# Minibinder design against the relaxosome protein MobC

The target was the plasmid mobilization relaxosome protein MobC from Sphingomonadales, possibly a single domain of it.

Target sequence: MPGKSGSETRQRQIVRSTRWSAAEFARLAELARYSGCSEAELLRRLVNRASRQIIPSRELVTEIRRLGGNINQIARRLNGGGQVTAAELRAVYDDLLAAARIARS

Starting binder sequence: MTNVEVLKKLLDEMSKEERKELLEIFEELIEAYKIYVEKYGDEDEEAFKFVENLEEVKEIYKKEQ

Structure prediction before any mutation:
């Protein structure tokens, strides 16, 4: 069967239906929203993570080390009489979110 | 100022909703790192210290509630 080229060809051709309680589905939806992805995408990510026995990648350790270094720099500046801006603290918050996404993937 | 005090300053600057989210993130990172070390036996000193800081800040906030 000639397929349409490019974006209209489905890579995911298998459909499975499952039944959820309202509480289970609400949690799935909330986690997908946190992750910035669809519920289907989240489920696929969770299966991939489970195949590794929910063991975080070495990328997570690299991100944790980077966060530690950033915190060290802020602490040294403050100990030297400097200041930290709200924007710098916001950047640390964003970095923590990014590390959590790696841990979840 | 210690790394713990910097992290506490971060939490104090965030909204109530963001602070709750950050504390949940701390718990997730602590657990993920523990699982990583248990499986690989490969402990990174700087990452370990950071995770300890997360645990300490988490405990401070639980006691101050």
């Amino acid at each position: 069967m000639p397929g349409k080229s490019g974006s209209e060809t489905r890579q995911r051709q298998i459909v499975r239906s499952t039944r959820w309680s309202a509480a289970e589905f609400a949690r799935l939806a909330e986690l997908a929203r946190y992750s910035g992805c669809s519920e289907a995408e989240l489920l696929r990510r969770l299966v991939n993570r489970a195949s590794r026995q929910i063991i975080p990648s070495r990328e997570l350790v690299t991100e944790i080390r980077r966060l530690g270094g950033n915190i060290n720099q802020i602490a040294r500046r403050l100990n030297g009489g400097g200041q930290v801006t709200a924007a710098e603290l916001r950047a640390v918050y964003d970095d923590l979110l990014a590390a959590a996404r790696i841990a979840r993937s | 100022m210690t790394n713990v005090e910097v992290l506490k300053k971060l939490l104090d600057e965030m909204s109530k909703e963001e602070r709750k989210e950050l504390l949940e993130i701390f718990e997730e990172l602590i657990e993920a790192y523990k699982i990583y070390v248990e499986k690989y036996g490969d402990e990174d000193e700087e990452a370990f210290k950071f995770v300890e800081n997360l645990e300490e800040v988490k405990e401070i906030y639980k006691k101050e509630q």

All structures and binding outcomes here were predicted from models of the two proteins in complex, and none was measured.

## The binder's acidic loop and helix 1

Trial 1 combined D42->S and D44->M in the loop between binder helices 2 and 3, and was predicted to impair binding severely. D44 had rested against target V61 and formed a salt bridge with target R65, whereas D42 had no lasting contact. The variant could not be placed reliably on MobC. Removing negative charge near the target's arginines was a plausible cause, though the two replacements were not tested apart.

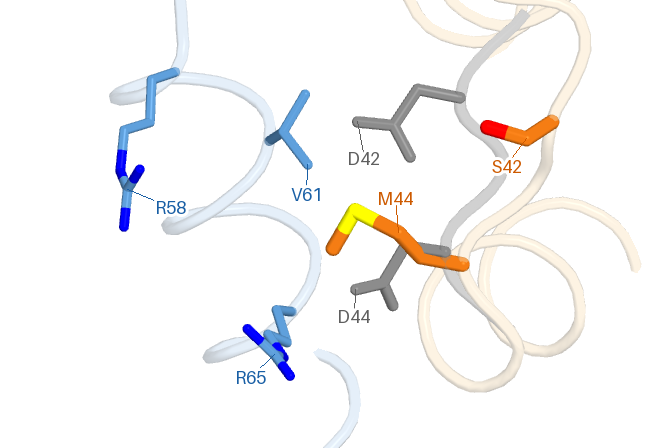
D44->M and D42->S near target R58, V61 and R65, with old side chains in gray, new ones in orange and target residues in blue, as in all close-ups. Only one of the repeated predictions is pictured each time, with dashes for its possible hydrogen bonds; the discussion ignores those that don't recur across predictions.

Trial 2, K9->I in binder helix 1, ranked far better than the start. The lysine had leaned on target V84, while the isoleucine lay against target L89, which binder L10 and E13 also touched. A branched hydrocarbon probably suited this nonpolar patch better than a flexible, charged side chain. The variant became the working design, the basis for further replacements and comparisons.

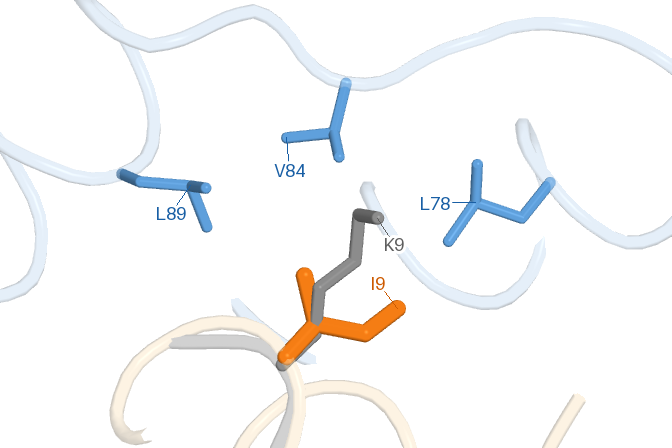
K9->I with target L78, V84 and L89.

In trial 3, L10->T in helix 1 and I35->L in helix 2 ranked much worse and were discarded. T10 kept the leucine's contact with target L89 and added target V92, while L35 lost the isoleucine's faint touch on target P56. The contacts alone did not explain so large a drop, although threonine is smaller, more polar and less favorable in a helix than leucine.

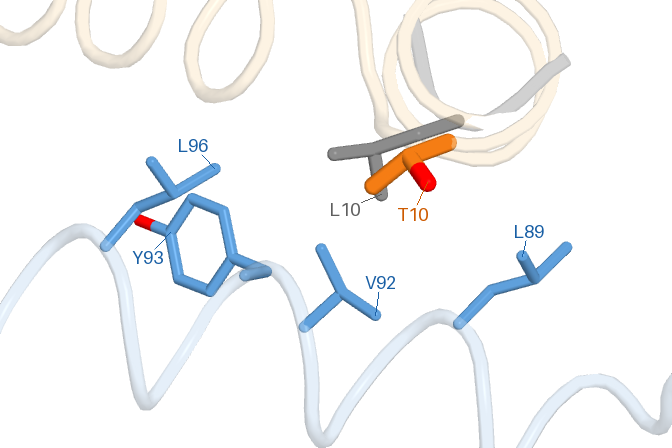
L10->T with target L89, V92, Y93 and L96.

## Helix 2 and the binder's N-terminus

Trial 4 tested I35->E, which was predicted to impair binding and was not kept. The isoleucine had only grazed target P56, and the glutamate made no persistent contact. Even this marginal nonpolar cover beside a target loop may have been worth more than an unpaired charge.

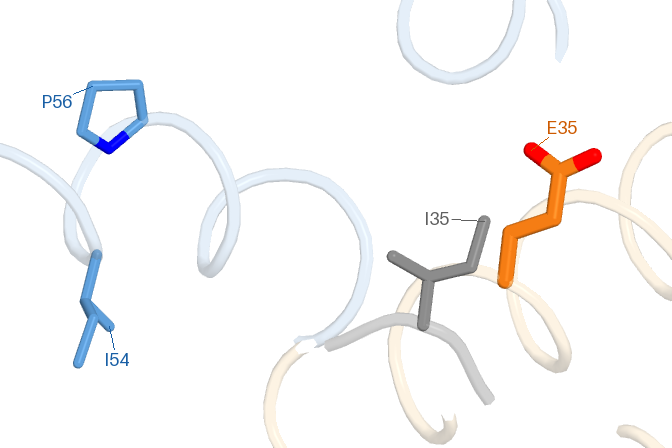
I35->E beside target I54 and P56.

Trial 5 paired T2->N at the N-terminus with E28->I in helix 2, and predicted binding improved. Binder position 2 brushed target A75 both before and after. Position 28 exchanged a salt bridge with target R104 for packing against R104 and target A100, and binder I35 gained contact with target I54. The new packing may have made up for the lost charge pair, but neither replacement could be credited alone. Both entered the working design.

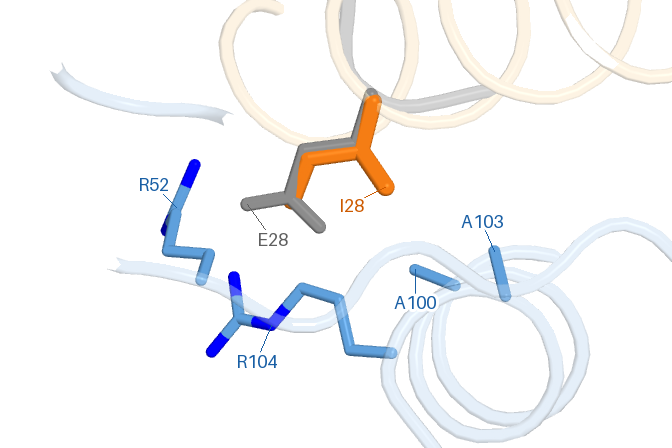
E28->I with target R52, A100, A103 and R104, the old binder overlaid on the new pose.

Trial 6, with E18->Q and E31->V in helix 2, ranked far below the working design and was dropped. Q18 still lay against target Y93 but lacked the glutamate's salt bridge to target R90. V31 likewise lost a salt bridge to target R49 and hardly reached target I54, against which E31 had packed. Either neutralization could have been costly on this arginine-rich surface.

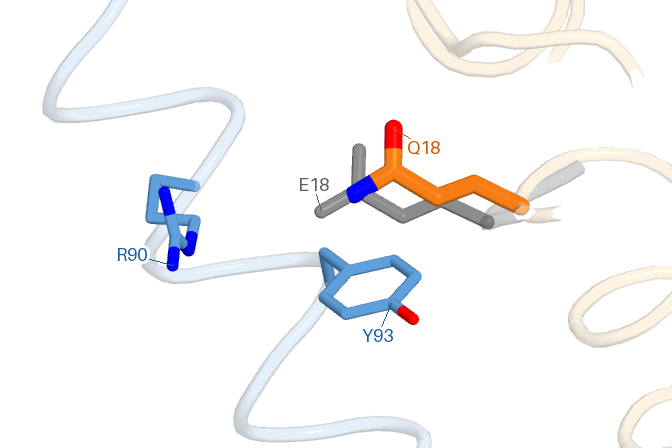
E18->Q with target R90 and Y93.

The replacement in trial 7 was L22->R, also in helix 2, and it sharply impaired predicted binding. The leucine had nestled against target Y93 and L96. Arginine kept Y93 and hydrogen-bonded to it but lost L96, while binder M14 and E18 lost their own contacts with Y93. A long, charged side chain apparently disrupted this hydrophobic cluster more than a hydrogen bond could repay, and L22 stayed.

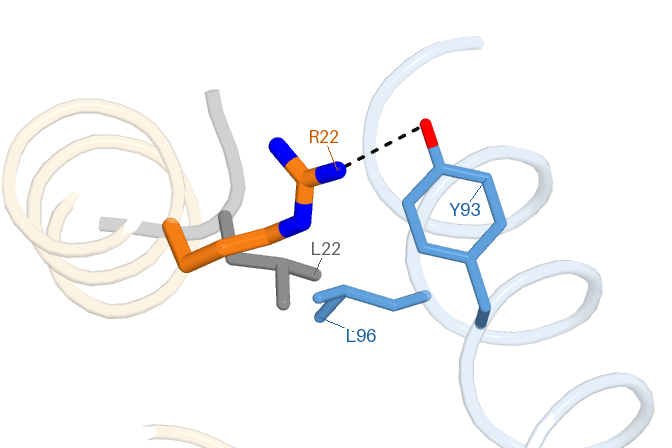
L22->R with target Y93 and L96.

## Along the target's P56–A75 stretch and around R90

Trial 8 introduced Y36->K in helix 2 and F50->R in helix 3, which together ranked far worse. Y36 had covered target P56, S57, R58 and V61 and hydrogen-bonded to R58. F50 had sat among target I64, L67, G68 and L96. With both rings exchanged for positive charges, the modelled complex had no dependable arrangement, consistent with lost nonpolar packing and repulsion from nearby target arginines. The pair was set aside.

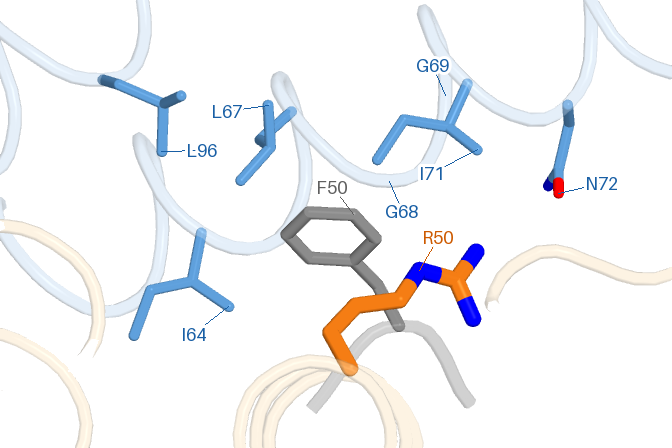
F50->R with target I64, L67, G68, G69, I71, N72 and L96.

In trial 9, V6->E in helix 1 and A47->Y in helix 3 were predicted to weaken binding greatly and were not adopted. V6 had fitted against target I71, I74 and A75, and A47 against target I64. The variant's position on MobC was uncertain, so its contacts could not be read. Glutamate may have put a charge into a nonpolar site, or tyrosine may have been too bulky for the alanine's place.

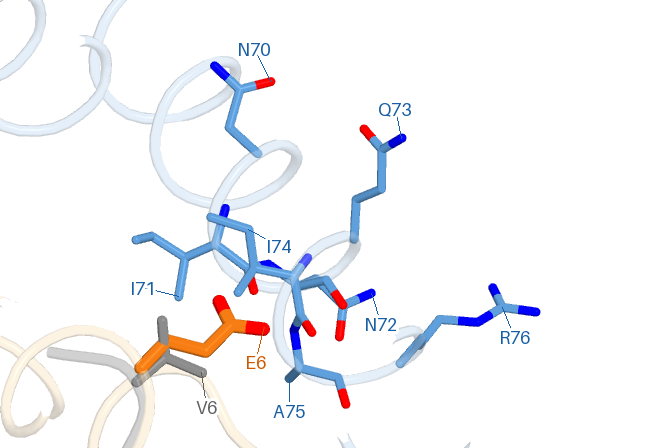
V6->E with target N70, I71, N72, Q73, I74, A75 and R76, the variant overlaid on the earlier design's pose.

Trial 10 made E18->R and E24->Q in helix 2, and the result ranked much worse. R18 packed against target Y93 and hydrogen-bonded to it, but the salt bridge to target R90 was gone. Binder position 24 had no regular target contact in either form. This pointed toward the charge reversal at 18, without excluding an effect of reducing the binder's overall negative charge. Neither replacement was kept.

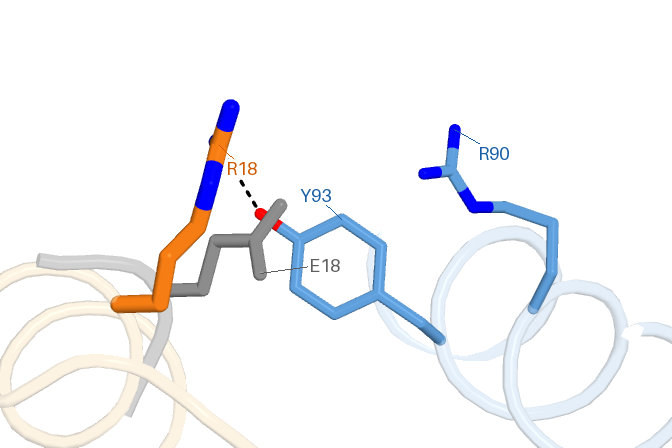
E18->R with target R90 and Y93.

Y36->V and A47->I, the pair in trial 11, heavily impaired predicted binding and were discarded. No trustworthy binding arrangement emerged. Valine was probably too short to span target P56 to V61 as the tyrosine had, and isoleucine may have crowded the alanine's spot against target I64. Being hydrophobic at both positions was evidently not enough.

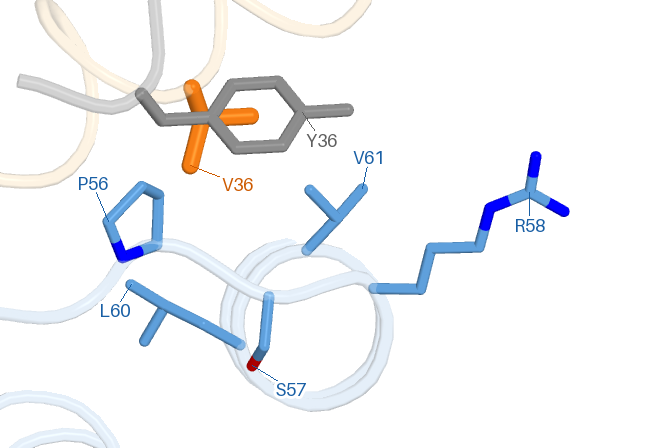
Y36->V with target P56, S57, R58, L60 and V61.

Trial 12 combined N3->M in helix 1 with L29->M in helix 2 and ranked worse, leaving the working design unchanged. M3 kept target I71 but exchanged target N72 for G68. M29 kept target A99 and also reached target I64. Meanwhile, binder Y33 and V51 lost I64, and binder Y36 lost target P56. The longer side chains may have displaced existing packing instead of adding to it.

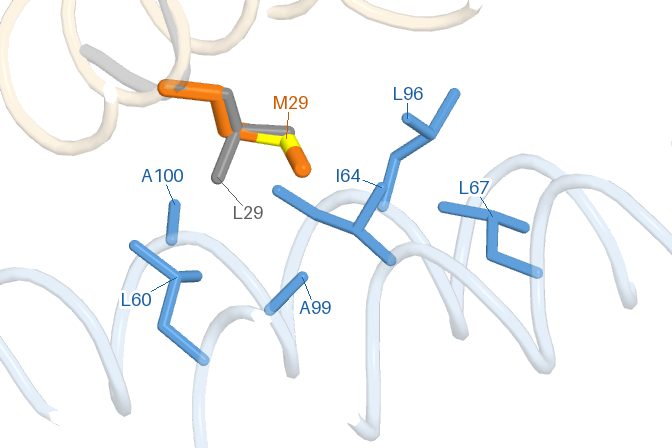
L29->M with target L60, I64, L67, L96, A99 and A100.

In trial 13, I9->V and F50->I were predicted to impair binding, and neither was retained. V9 still met target L89. I50 held on to target I64 and G68 but no longer reached target L67 or L96. Binder Y36 also lost its hydrogen bond to target R58, although binder K39 and Y40 gained contacts nearby. The reduced reach at position 50 seemed the likelier cause, but it was not isolated.

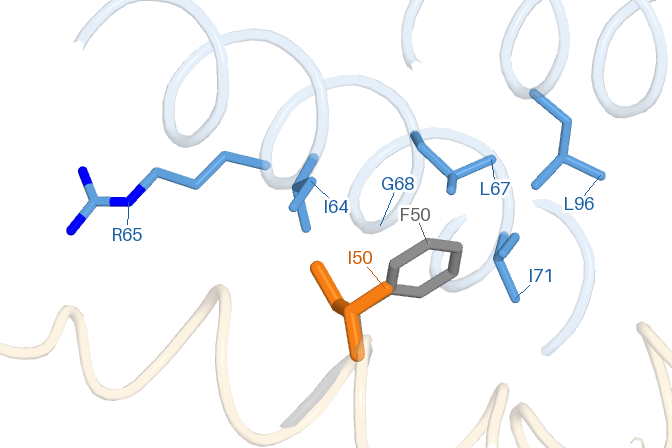
F50->I with target I64, R65, L67, G68, I71 and L96.

## Charged positions across the interface

Trial 14, I28->D, left predicted binding about the same. The aspartate gave up packing against target A100 and R104, formed salt bridges with target R49, R52 and R104, and touched target I54. Charge pairing and nonpolar packing thus seemed comparably useful here, so the gain in trial 5 could not simply be put down to a need for hydrophobicity. The working design kept I28.

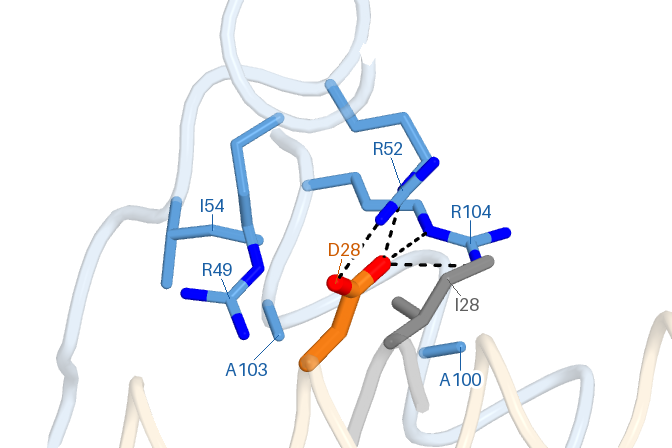
I28->D with target R49, R52, I54, A100, A103 and R104.

Trial 15 joined E18->R to E43->K in the loop before helix 3, and it ranked far worse. R18 again hydrogen-bonded to target Y93 and lacked the bridge to target R90, while position 43 had no stable target contact before or after. Binder L22 lost target L96, and binder Y33 lost target V61 and I64. The added positive charge probably suited this basic surface poorly, and both glutamates stayed.

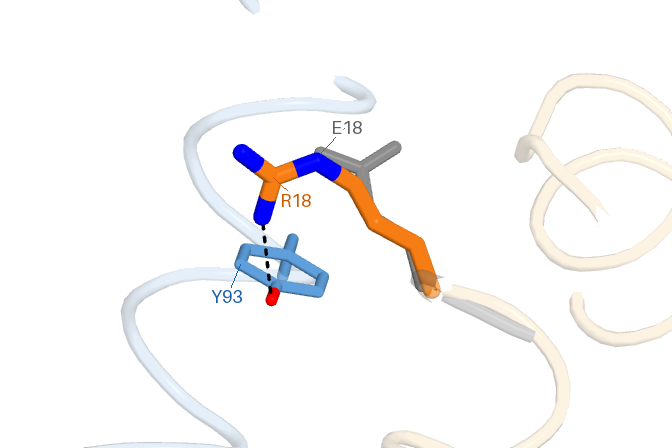
E18->R with target Y93, the old binder overlaid on the new pose.

With E18->V and A47->S, trial 16 showed a large drop in predicted binding and was not carried forward. The model could not settle on a placement for the binder. Valine could not supply the glutamate's salt bridge to target R90, and serine would have brought a hydroxyl near the nonpolar target I64. Either might have been responsible.

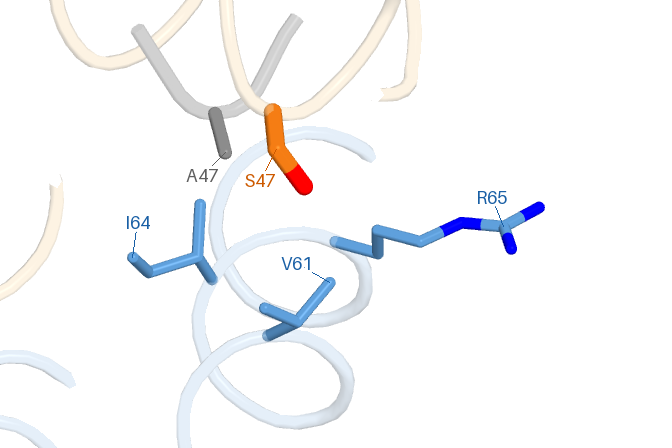
A47->S with target V61, I64 and R65.

Trial 17, K34->N in helix 2 with E43->S, ranked about level with the working design and did not replace it. K34 had hydrogen-bonded to the backbone of target S35 but also sat near the like charge of target R45. N34 did neither, so the two effects may have offset each other. Position 43 remained without a regular partner on MobC.

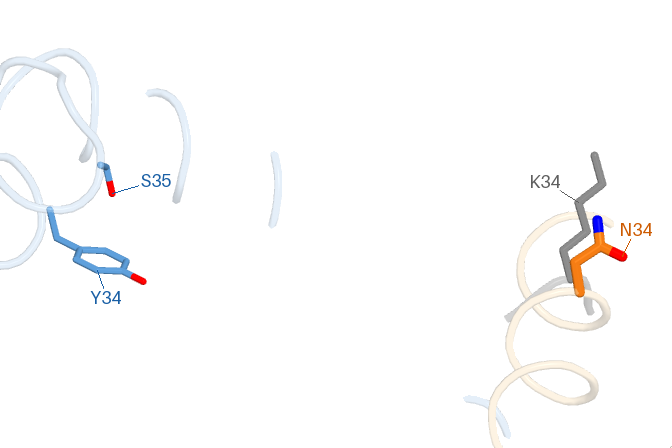
K34->N near target Y34 and S35.

## The N-terminus, helix 3 and the L96–A100 patch

Trial 18 tried M1->E with K58->D in binder helix 3, and predicted binding was strongly impaired. M1 had lain against target A75 and L78, with a backbone hydrogen bond to target N79, and E1 kept none of this. D58 removed a positive charge from near target R45 but found no partner. The detached N-terminus was the more plausible explanation, and the pair was dropped.

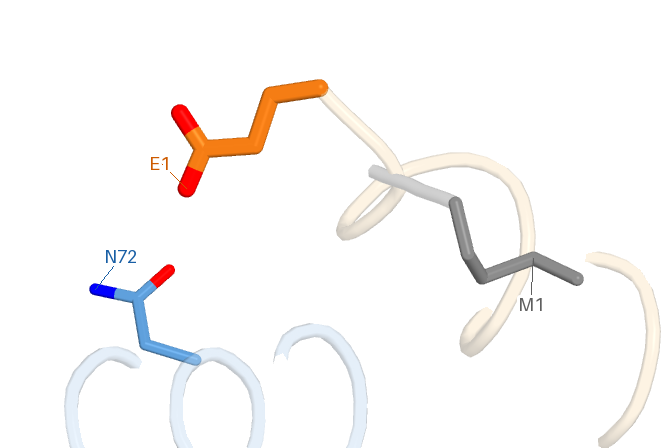
M1->E with target N72, the old binder overlaid on the new pose.

In trial 19, M1->F and I25->V in helix 2 ranked better and were taken into the working design. F1 preserved the contacts with target A75, L78 and N79, and V25 preserved those with target L96, L97 and A100. Binder E21 gained target L97, and binder F50 gained target I71. A broader ring at the terminus or a smaller side chain at 25 may have improved the fit, but unchanged partners at both positions left the cause open.

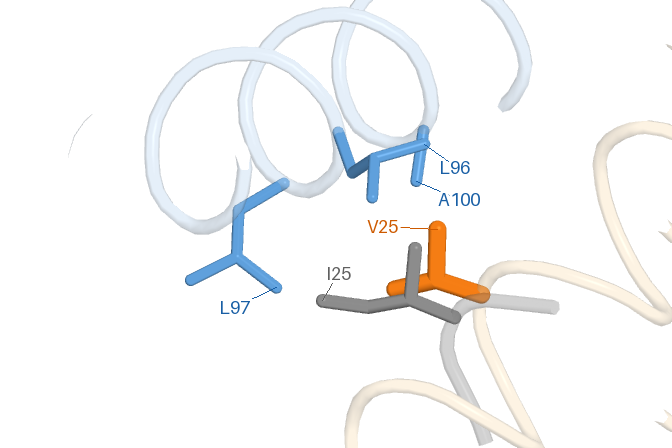
I25->V with target L96, L97 and A100.

## What the predictions favor against MobC

The best design overall came from trial 19 and carried M1->F, T2->N, K9->I, I25->V and E28->I. It ranked far better than the start, and its interface was predicted with confidence.

Final binder sequence: FNNVEVLKILLDEMSKEERKELLEVFEILIEAYKIYVEKYGDEDEEAFKFVENLEEVKEIYKKEQ

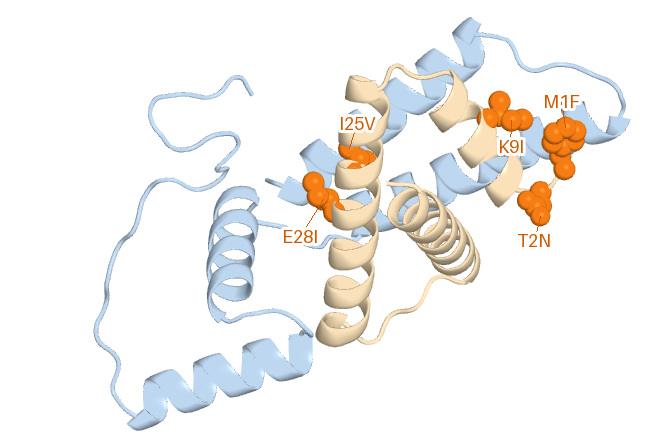
The whole final complex, with the target in pale blue, the binder in pale orange and side chains that differ from the start as orange spheres.

The predictions favored nonpolar side chains of fitting size along the target's helices. Binder F1 and V6 covered the patch from target I71 to L78, and binder I9 and L10 met target L89, with K9->I the only improvement traced to a single replacement. Binder L22 and V25 lay against the target's Y93–A100 face. Large aromatics suited binder positions 36, over target P56–V61, and 50, between target I64 and L96, while a small alanine suited position 47. Most of these preferences were inferred from paired replacements.

Around that core, the models favored acidic binder residues facing target arginines: E18 with R90, E31 with R49, D42 with R58 and D44 with R65. Every variant that replaced E18 ranked far worse, though each carried a second replacement. Binder position 28 accepted isoleucine or aspartate, and positions 34 and 43 tolerated a joint change to neutral polar residues.

The predictions argued against charges at nonpolar binder positions such as 1, 6, 22, 35 and 50, against removing or reversing the arginine-paired acids at 18, 31 and 44, and against shrinking the aromatics or enlarging A47.